An alanine near the start of a helix sat at the heart of this binding site, where the starting binder both packed against it and hydrogen-bonded to its backbone. It belonged to the target, a DUF1349-domain-containing protein from leotiomyceta.

The target sequence, possibly one domain of the full protein, was: MPPESSSFTPLNIPSNSVPEWMGTFTLSAPPNSNLWRKPPARDTSTAPILYTSLSSPFVSAEVTVSANWEFEWDQAGLVIFAGGVPLAGQAAALLRSAQGNAPPAYTPPQPATKWVKVGLEYCYSACHATSVCANSEGADWSLTALPPCRAGRSDLRIKMERLGDALWVWFEDDRDGWKKLREVTWFFWGVEDKAIRVGVYASRPANLHPSIYPRGTSGGGGDREIRARRGQRELVVDFDGLEIR

The starting design was a 67-residue minibinder with three helices: SEREEFRRQRAALEAELDRLPPGPDAFAQMIAIGLRFLKGFQPKDPDIREYHFEFTANEIEFRAAQQ

Backbone model:
Amino acid sequence: MPPESSSFTPLNIPSNSVPEWMGTFTLSAPPNSNLWRKPPARDTSTAPILYTSLSSPFVSAEVTVSANWEFEWDQAGLVIFAGGVPLAGQAAALLRSAQGNAPPAYTPPQPATKWVKVGLEYCYSACHATSVCANSEGADWSLTALPPCRAGRSDLRIKMERLGDALWVWFEDDRDGWKKLREVTWFFWGVEDKAIRVGVYASRPANLHPSIYPRGTSGGGGDREIRARRGQRELVVDFDGLEIR
Amino acid sequence: SEREEFRRQRAALEAELDRLPPGPDAFAQMIAIGLRFLKGFQPKDPDIREYHFEFTANEIEFRAAQQ
Repeated sequence: MPPESSSFTPLNIPSNSVPEWMGTFTLSAPPNSNLWRKPPARDTSTAPILYTSLSSPFVSAEVTVSANWEFEWDQAGLVIFAGGVPLAGQAAALLRSAQGNAPPAYTPPQPATKWVKVGLEYCYSACHATSVCANSEGADWSLTALPPCRAGRSDLRIKMERLGDALWVWFEDDRDGWKKLREVTWFFWGVEDKAIRVGVYASRPANLHPSIYPRGTSGGGGDREIRARRGQRELVVDFDGLEIR
Repeated sequence: SEREEFRRQRAALEAELDRLPPGPDAFAQMIAIGLRFLKGFQPKDPDIREYHFEFTANEIEFRAAQQ
């Protein structure tokens, strides 16, 4: 059973878009949306995410994702954070500043939050199993070709689970069942005092120029076509069978 | 419970931000509203406190981007 909708926190989407049922739902991603990290701790955090904070130790999460994948790097799947989520933009900075009354004389460096995202990613005109892990050094990205029985498919069931200090990542193959994708040996090491946040993400990293939506030369019909093409700019991801334990 | 109170605080924040008219002062007023909500509910559970901050910051940033 998925956690109740009320336990989910939206990131980079409006809160009224949180689905009423987290077992089967959609999540849309605009162009130029991503979750990434470059050294030194240069975070990009513009991807739509729906996450829940766990009050007990993480056991596992799994979901089926599917979409009409169209542009290079279109992707979606599961995401897990050990600690706080990266917050982009001015609001977080201003709220922190306004709550603080005096600047610190010295602020020691804080380790960047560890995270892992896994799922399907569209590259080279085909879907791949994608995995990215991030720590204080940056992000480490890998694409894995899907097995032949899944060639041309647009869907995948993915799972992540805890085994000791490690996070193990799997995808489901029609013939072989769960296949290993990645082990992140260090994910849960040293995070005893941090909440684990688990959820789903959708991302369309491609930066689509507005001129790819041509303007009509006449009224009504052109406006409707522009609105229809604008709707096609977003990636709409279907999530099914979400489980978080 | 604090989780139930957090859900009520989310709804109240959303409602107040929805009533705010667009304009050049809107972002500053959203920050002021957000700060009031952060100060007005200070859960003892650090996870819920962090959720409260994360939700508040995201709501303001997203709504400001739509203006």

All structures and outcomes here were computed rather than measured, with each effect judged by comparing predicted interfaces. Every variant was built on and compared with the best design so far, called the parent.

The first variant combined alanine in place of Glu14, tryptophan in place of Leu38 and glutamate in place of the binder's Tyr51, and it greatly outperformed the starting design in silico. In helix 1, Ala14 gave up a hydrogen bond to target Ser15. In helix 2, Trp38 lay against target Gln99, whereas leucine had met Leu95. In helix 3, the old tyrosine had rested on target Tyr51 and Ser53 and bonded to the latter's backbone, while Glu51 hydrogen-bonded to target Thr9, Tyr51 and Ser53. A carboxylate plausibly suited this cluster of hydroxyl groups, but no edit could be credited alone. All three were carried forward.

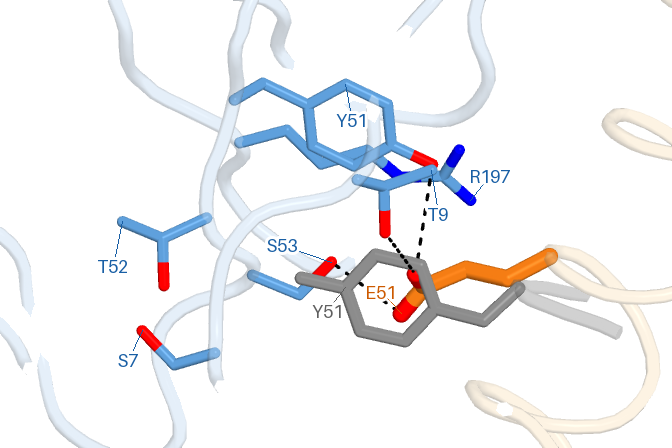
Glutamate in place of binder Tyr51 is shown near target Thr9, Tyr51 and Ser53, with the old side chain gray, the new one orange and target residues blue. Dashes in these pictures mark polar contacts in a single prediction; a bond that most other predictions lack is treated as absent in the text.

Aspartate in place of Arg10, in helix 1, was computed to be unfavorable. The arginine had hydrogen-bonded to target Thr9 and the backbone of Phe8, whereas aspartate only grazed target Asn16. Binder Arg7 took over those partners, apparently without making up for the loss of a long hydrogen-bond donor. Arg10 stayed.

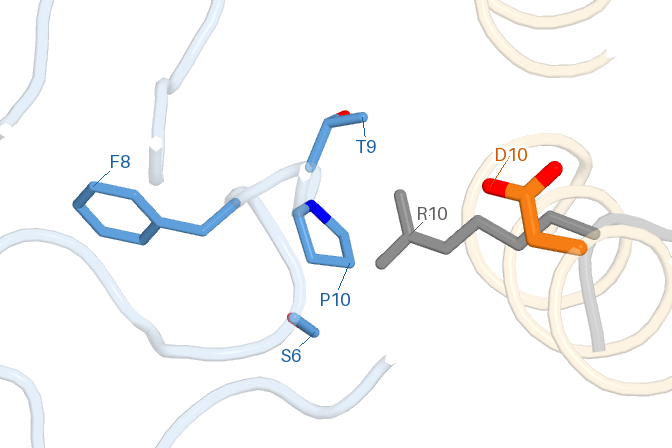
Aspartate in place of binder Arg10 is shown beside target Phe8, Thr9 and Pro10.

Lysine in place of Leu35, in helix 2, was predicted to boost binding. The leucine had touched target Ala98 and Gln99, while the lysine lay against target Leu95, which binder Ile60 now also reached. Lysine can pack with its carbon chain and leave its charged tip in water, which may have suited the edge of this hydrophobic patch. The variant became the parent.

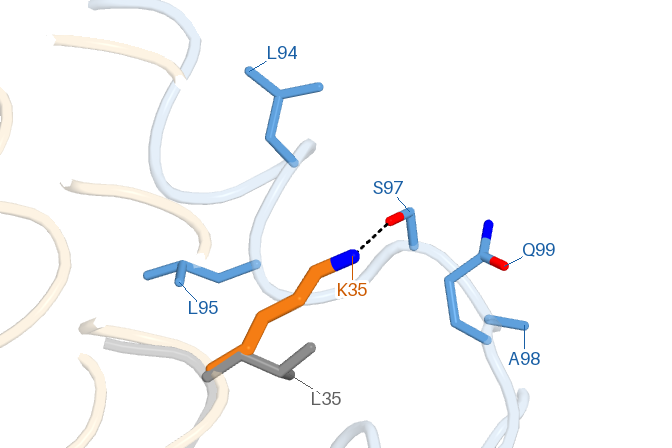
Lysine in place of binder Leu35 is shown with target Leu95, Ala98 and Gln99.

Leucine in place of Phe55, in helix 3, was strongly disfavored by the calculation and was dropped. Both side chains only brushed the target around Thr9 and Leu11, so their own contacts did not explain so large an effect. Binder Arg10 lost its hold on target Phe8 and Thr9, suggesting that the ring helped position other parts of the binder.

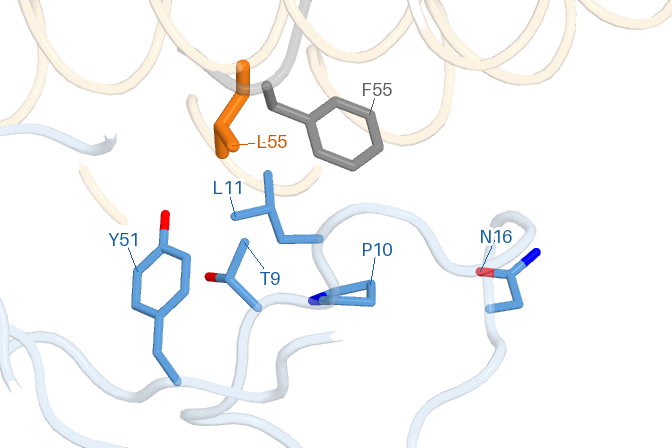
Leucine in place of binder Phe55 is shown near target Thr9, Pro10 and Leu11.

A variant with leucine in place of Arg10, valine in place of Phe53 and aspartate in place of Glu59 underperformed badly in silico. It could not be placed reliably on the target, so its contacts were unknown. In the parent, Arg10 had bonded to target Phe8 and Thr9, Phe53 had nestled among target Leu87, Ala92, Leu95 and Arg96, and Glu59 had bonded to target Asn16. Shortening any of these side chains could have contributed, and none of the edits was kept.

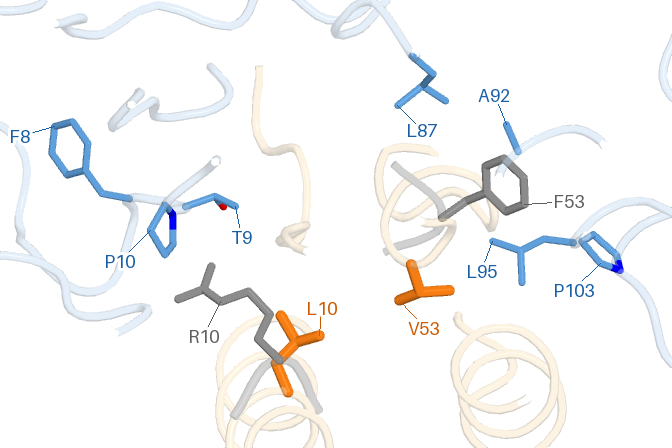
Valine in place of binder Phe53 and leucine in place of binder Arg10 are laid onto the parent's pose, near target Phe8, Thr9, Leu87, Ala92 and Leu95.

Lysine in place of Glu61, in helix 3, was predicted to be highly deleterious. The glutamate had tucked against target Ala88, Gly89 and Ala91 and hydrogen-bonded to the backbone of Gln90 and Ala91. Lysine left this site for the backbone of target Ser45. Gln90 and Ala91 began a target helix, where exposed backbone NH groups generally welcome a negative charge, so reversing the charge probably removed a helix cap. The parent was retained.

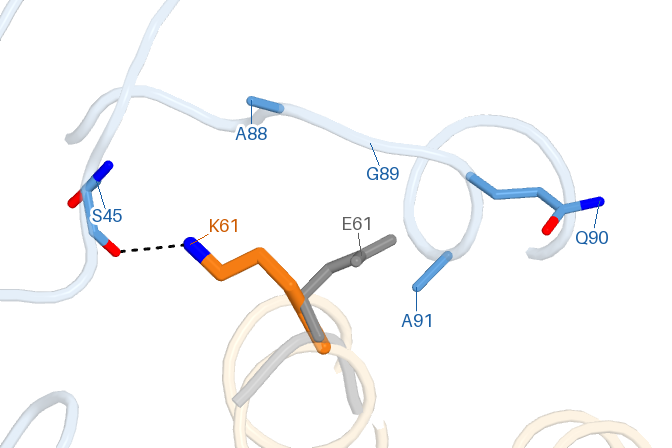
Lysine in place of binder Glu61 is shown with target Ser45, Gln90 and Ala91.

With serine in place of Phe62, in helix 3, binding was predicted to diminish sharply. The ring had covered Asn12, Ile13 and Pro14 in a target loop, while serine scarcely reached Ile13 and Pro14. A small polar side chain presumably could not replace that broad nonpolar surface, so Phe62 remained.

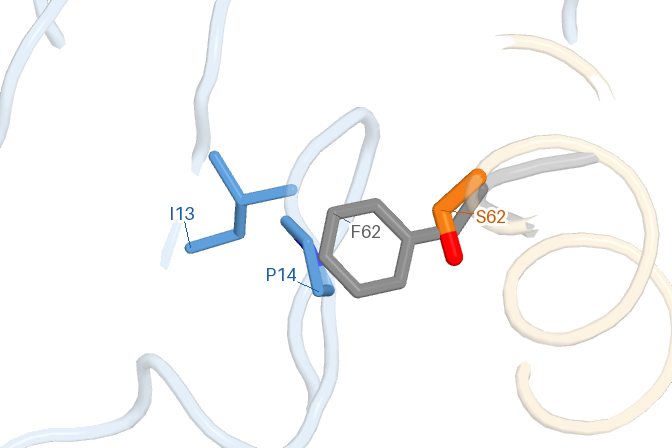
Serine in place of binder Phe62 is shown beside target Ile13 and Pro14, with the old binder laid onto the new pose.

Leucine in place of Trp38, a return to the starting residue, was computed to be favorable. In the parent the tryptophan had leaned on target Pro103, whereas leucine rejoined the binder residues around target Leu95. The smaller side chain seemed to fit that helix face better. This also hinted that tryptophan had not driven the first variant's gain, although position 35 had changed in between. Leu38 was carried forward.

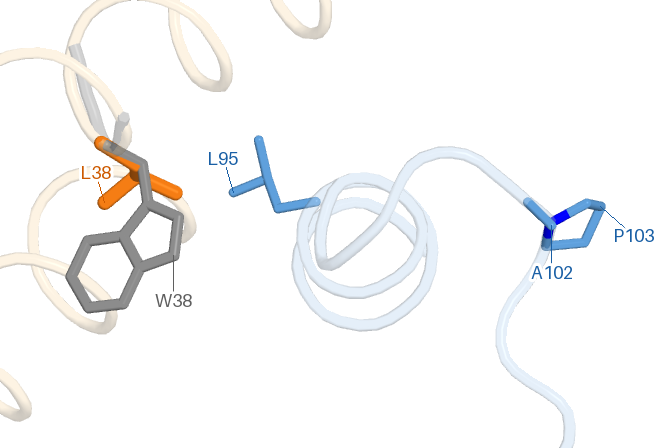
Leucine in place of binder Trp38 is shown with target Leu95, Ala102 and Pro103.

Leucine in place of Glu61 underperformed the new parent in silico and was set aside. It still touched target Ala91 but could not hydrogen-bond to the backbone there. Packing alone was apparently a poor substitute for the cap.

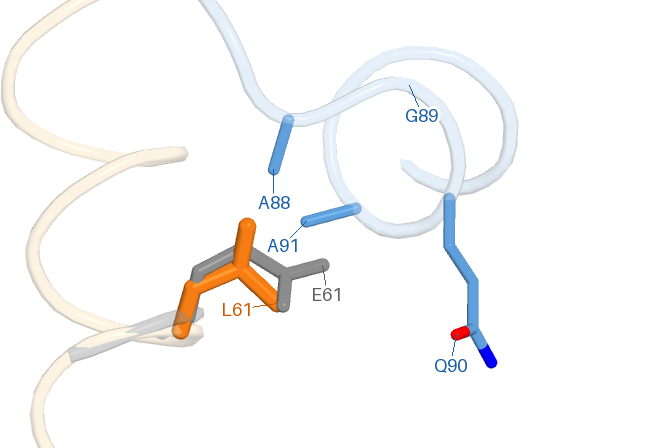
Leucine in place of binder Glu61 is shown against target Ala88 through Ala91.

Glutamate in place of Gln66, near the end of helix 3, was computed to be very unfavorable. Neither residue made a lasting contact with the target. Elsewhere, binder Glu51 lost its hydrogen bond to target Tyr51 and binder Ala57 left target Leu87, while other hydrogen bonds formed. These mixed shifts offered no clear explanation, and Gln66 was kept.

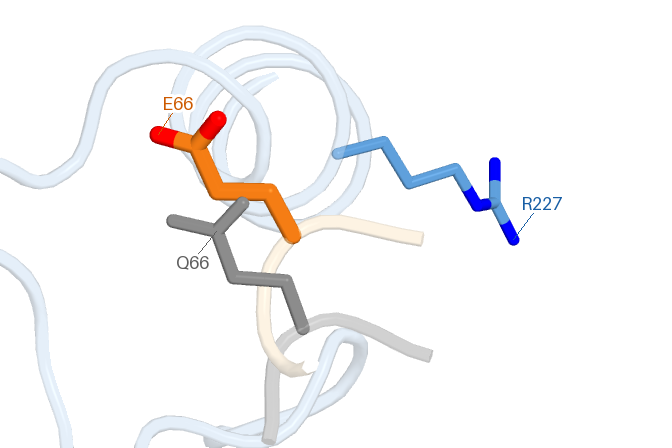
Glutamate in place of binder Gln66 is shown with target Arg227.

Valine in place of Ala57, in helix 3, was disfavored by the calculation. It preserved alanine's contacts with target Leu87 and Ala92 and added Ala91. However, binder Lys35 lost target Leu95 and Ser97, and binder Asn58 lost its hydrogen bond to target Asn12. Extra bulk in a snug spot may have nudged the surfaces apart, and the alanine stayed.

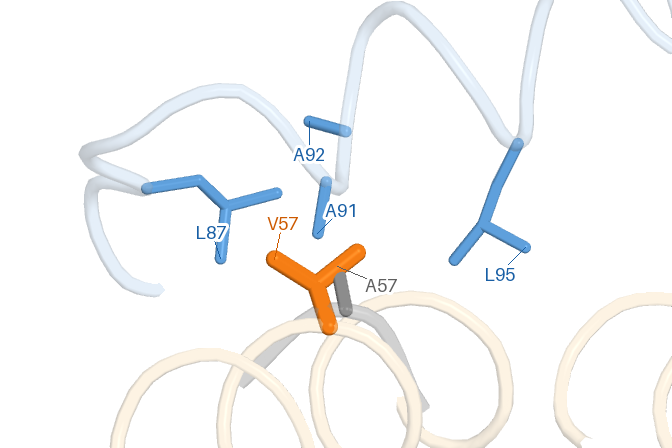
Valine in place of binder Ala57 is shown among target Leu87, Ala91 and Ala92.

Histidine in place of Arg3, early in helix 1, was predicted to be neutral. The arginine had only skimmed target Ser6, Ser7 and Ser53, and histidine found no consistent partner. There was probably little to lose at this peripheral position, and the parent was unchanged.

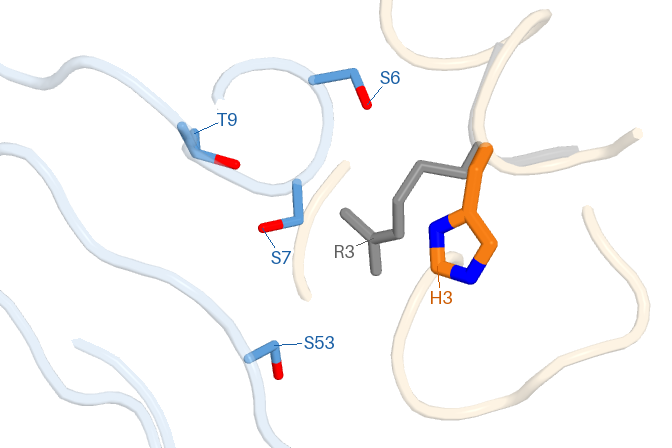
Histidine in place of binder Arg3 is shown near target Ser6, Ser7 and Ser53.

Together, histidine in place of Arg7, tryptophan in place of Lys35 and leucine in place of Phe62 were predicted to diminish binding greatly. His7 lost the arginine's hydrogen bond to the backbone of target Ser6. Trp35 traded target Leu95 and Ser97 for Gln99, and Leu62 held target Asn12 but not Ile13 or Pro14. That reduced coverage echoed the serine at position 62, but the blame could not be divided among the edits. All were discarded.

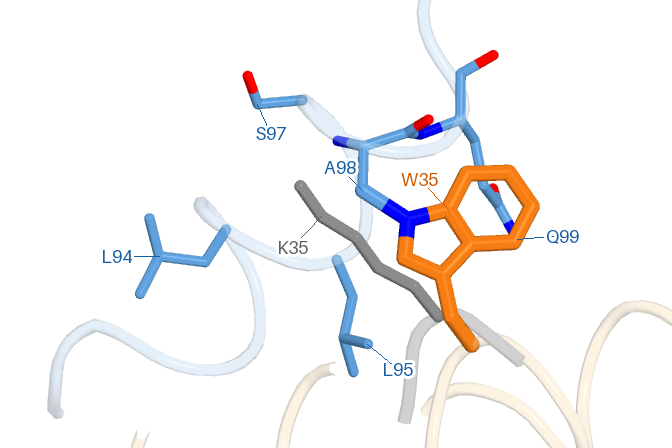
Tryptophan in place of binder Lys35 is shown with target Leu95, Ser97 and Gln99.

Aspartate in place of Glu61 performed about as well as the parent in silico. The shorter acid hydrogen-bonded to the backbone of target Gly89, Gln90 and Ala91 and still lay against Gly89 and Ala91. This supported the inference that the carboxylate mattered more than side-chain length. With no clear gain, Glu61 remained.

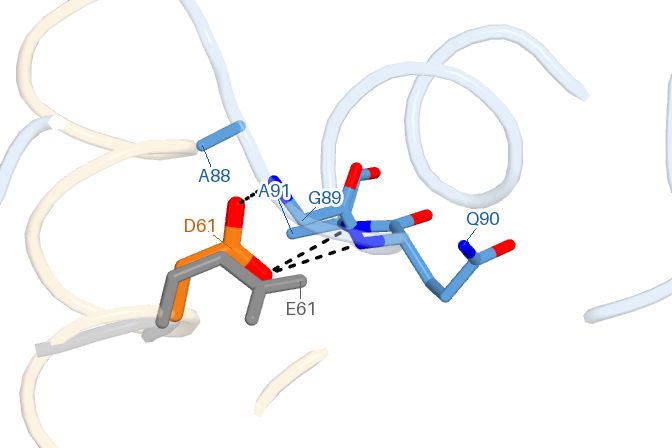
Aspartate in place of binder Glu61 is shown beside target Gly89, Gln90 and Ala91.

The combination of leucine in place of Phe6, glutamine in place of Lys35 and glutamine in place of Glu50 was predicted to be deleterious. Leu6 gave up a faint contact with target Thr9, and Gln35 met target Ala98 instead of Leu95 and Ser97. Uncharged Gln50, in helix 3, could not maintain the salt bridge to target Arg197. Losing that charge pair was a plausible cost, though it was not tested alone, and the variant was not adopted.

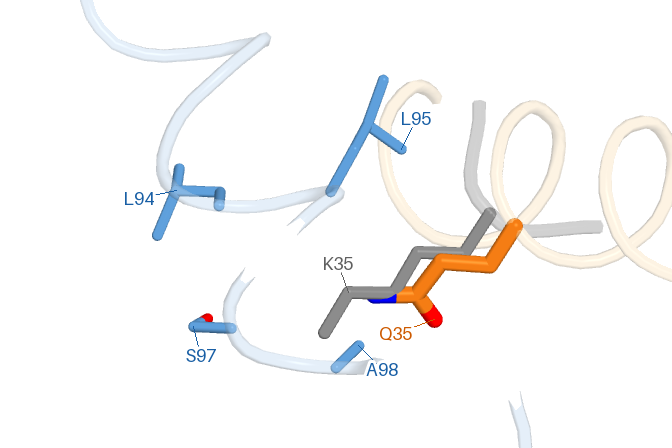
Glutamine in place of binder Lys35 is shown with target Leu95, Ser97 and Ala98.

Isoleucine in place of Glu61 was computed to be unfavorable and was not kept. It rested on target Leu87 and Ala91 without the backbone hydrogen bonds, while binder Phe53 and Glu54 lost contact with target Leu87. As with leucine, a nonpolar side chain seemed unable to stand in for the acid.

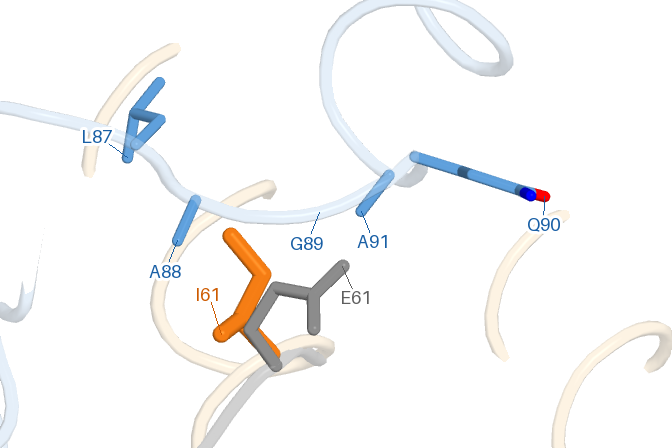
Isoleucine in place of binder Glu61 is shown near target Leu87, Gln90 and Ala91.

The best design overall carried alanine in place of Glu14, lysine in place of Leu35 and glutamate in place of Tyr51, with Leu38 restored. It far outperformed the starting design in silico, and its interface was predicted with confidence.

Its sequence was: SEREEFRRQRAALAAELDRLPPGPDAFAQMIAIGKRFLKGFQPKDPDIREEHFEFTANEIEFRAAQQ

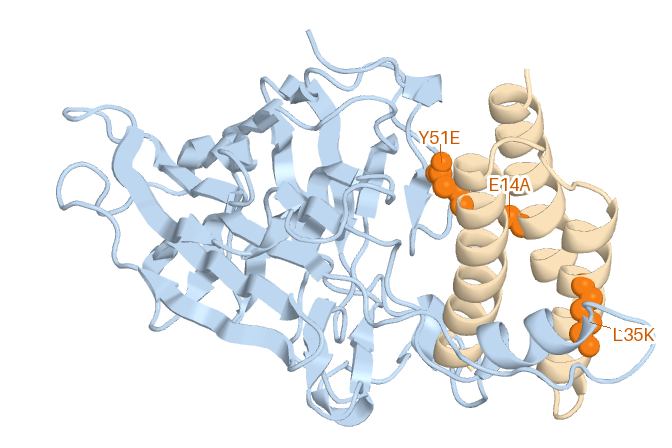
The whole final complex is shown with the target pale blue, the binder pale orange and the side chains that differ from the start as orange spheres.

Overall, the predictions favored a binder that surrounded the target's hydrophobic patch of Leu87, Ala91, Ala92, Leu94 and Leu95. Binder Phe27, Ile31, Phe53 and Ile60 supplied much of this packing, though none was edited alone. Beside them, the calculation preferred lysine to leucine at position 35, leucine to tryptophan at 38 and alanine to valine at 57. It also favored phenylalanine at 62, over the target loop from Asn12 to Pro14, and at 55, despite little direct contact.

Among polar contacts, the clearest predicted preference was for glutamate or aspartate at binder position 61, capping the target helix at Gln90 and Ala91. Arginine was favored at position 10, facing target Phe8 and Thr9. The best design also set Glu51 against target Thr9 and Tyr51, and Glu50 and Glu54 against target Arg197, although their separate contributions were unresolved. The predictions argued against a positive or nonpolar residue at binder position 61, an acid at 10 or 66, added bulk at 38 or 57, and smaller replacements for the rings at 55 and 62.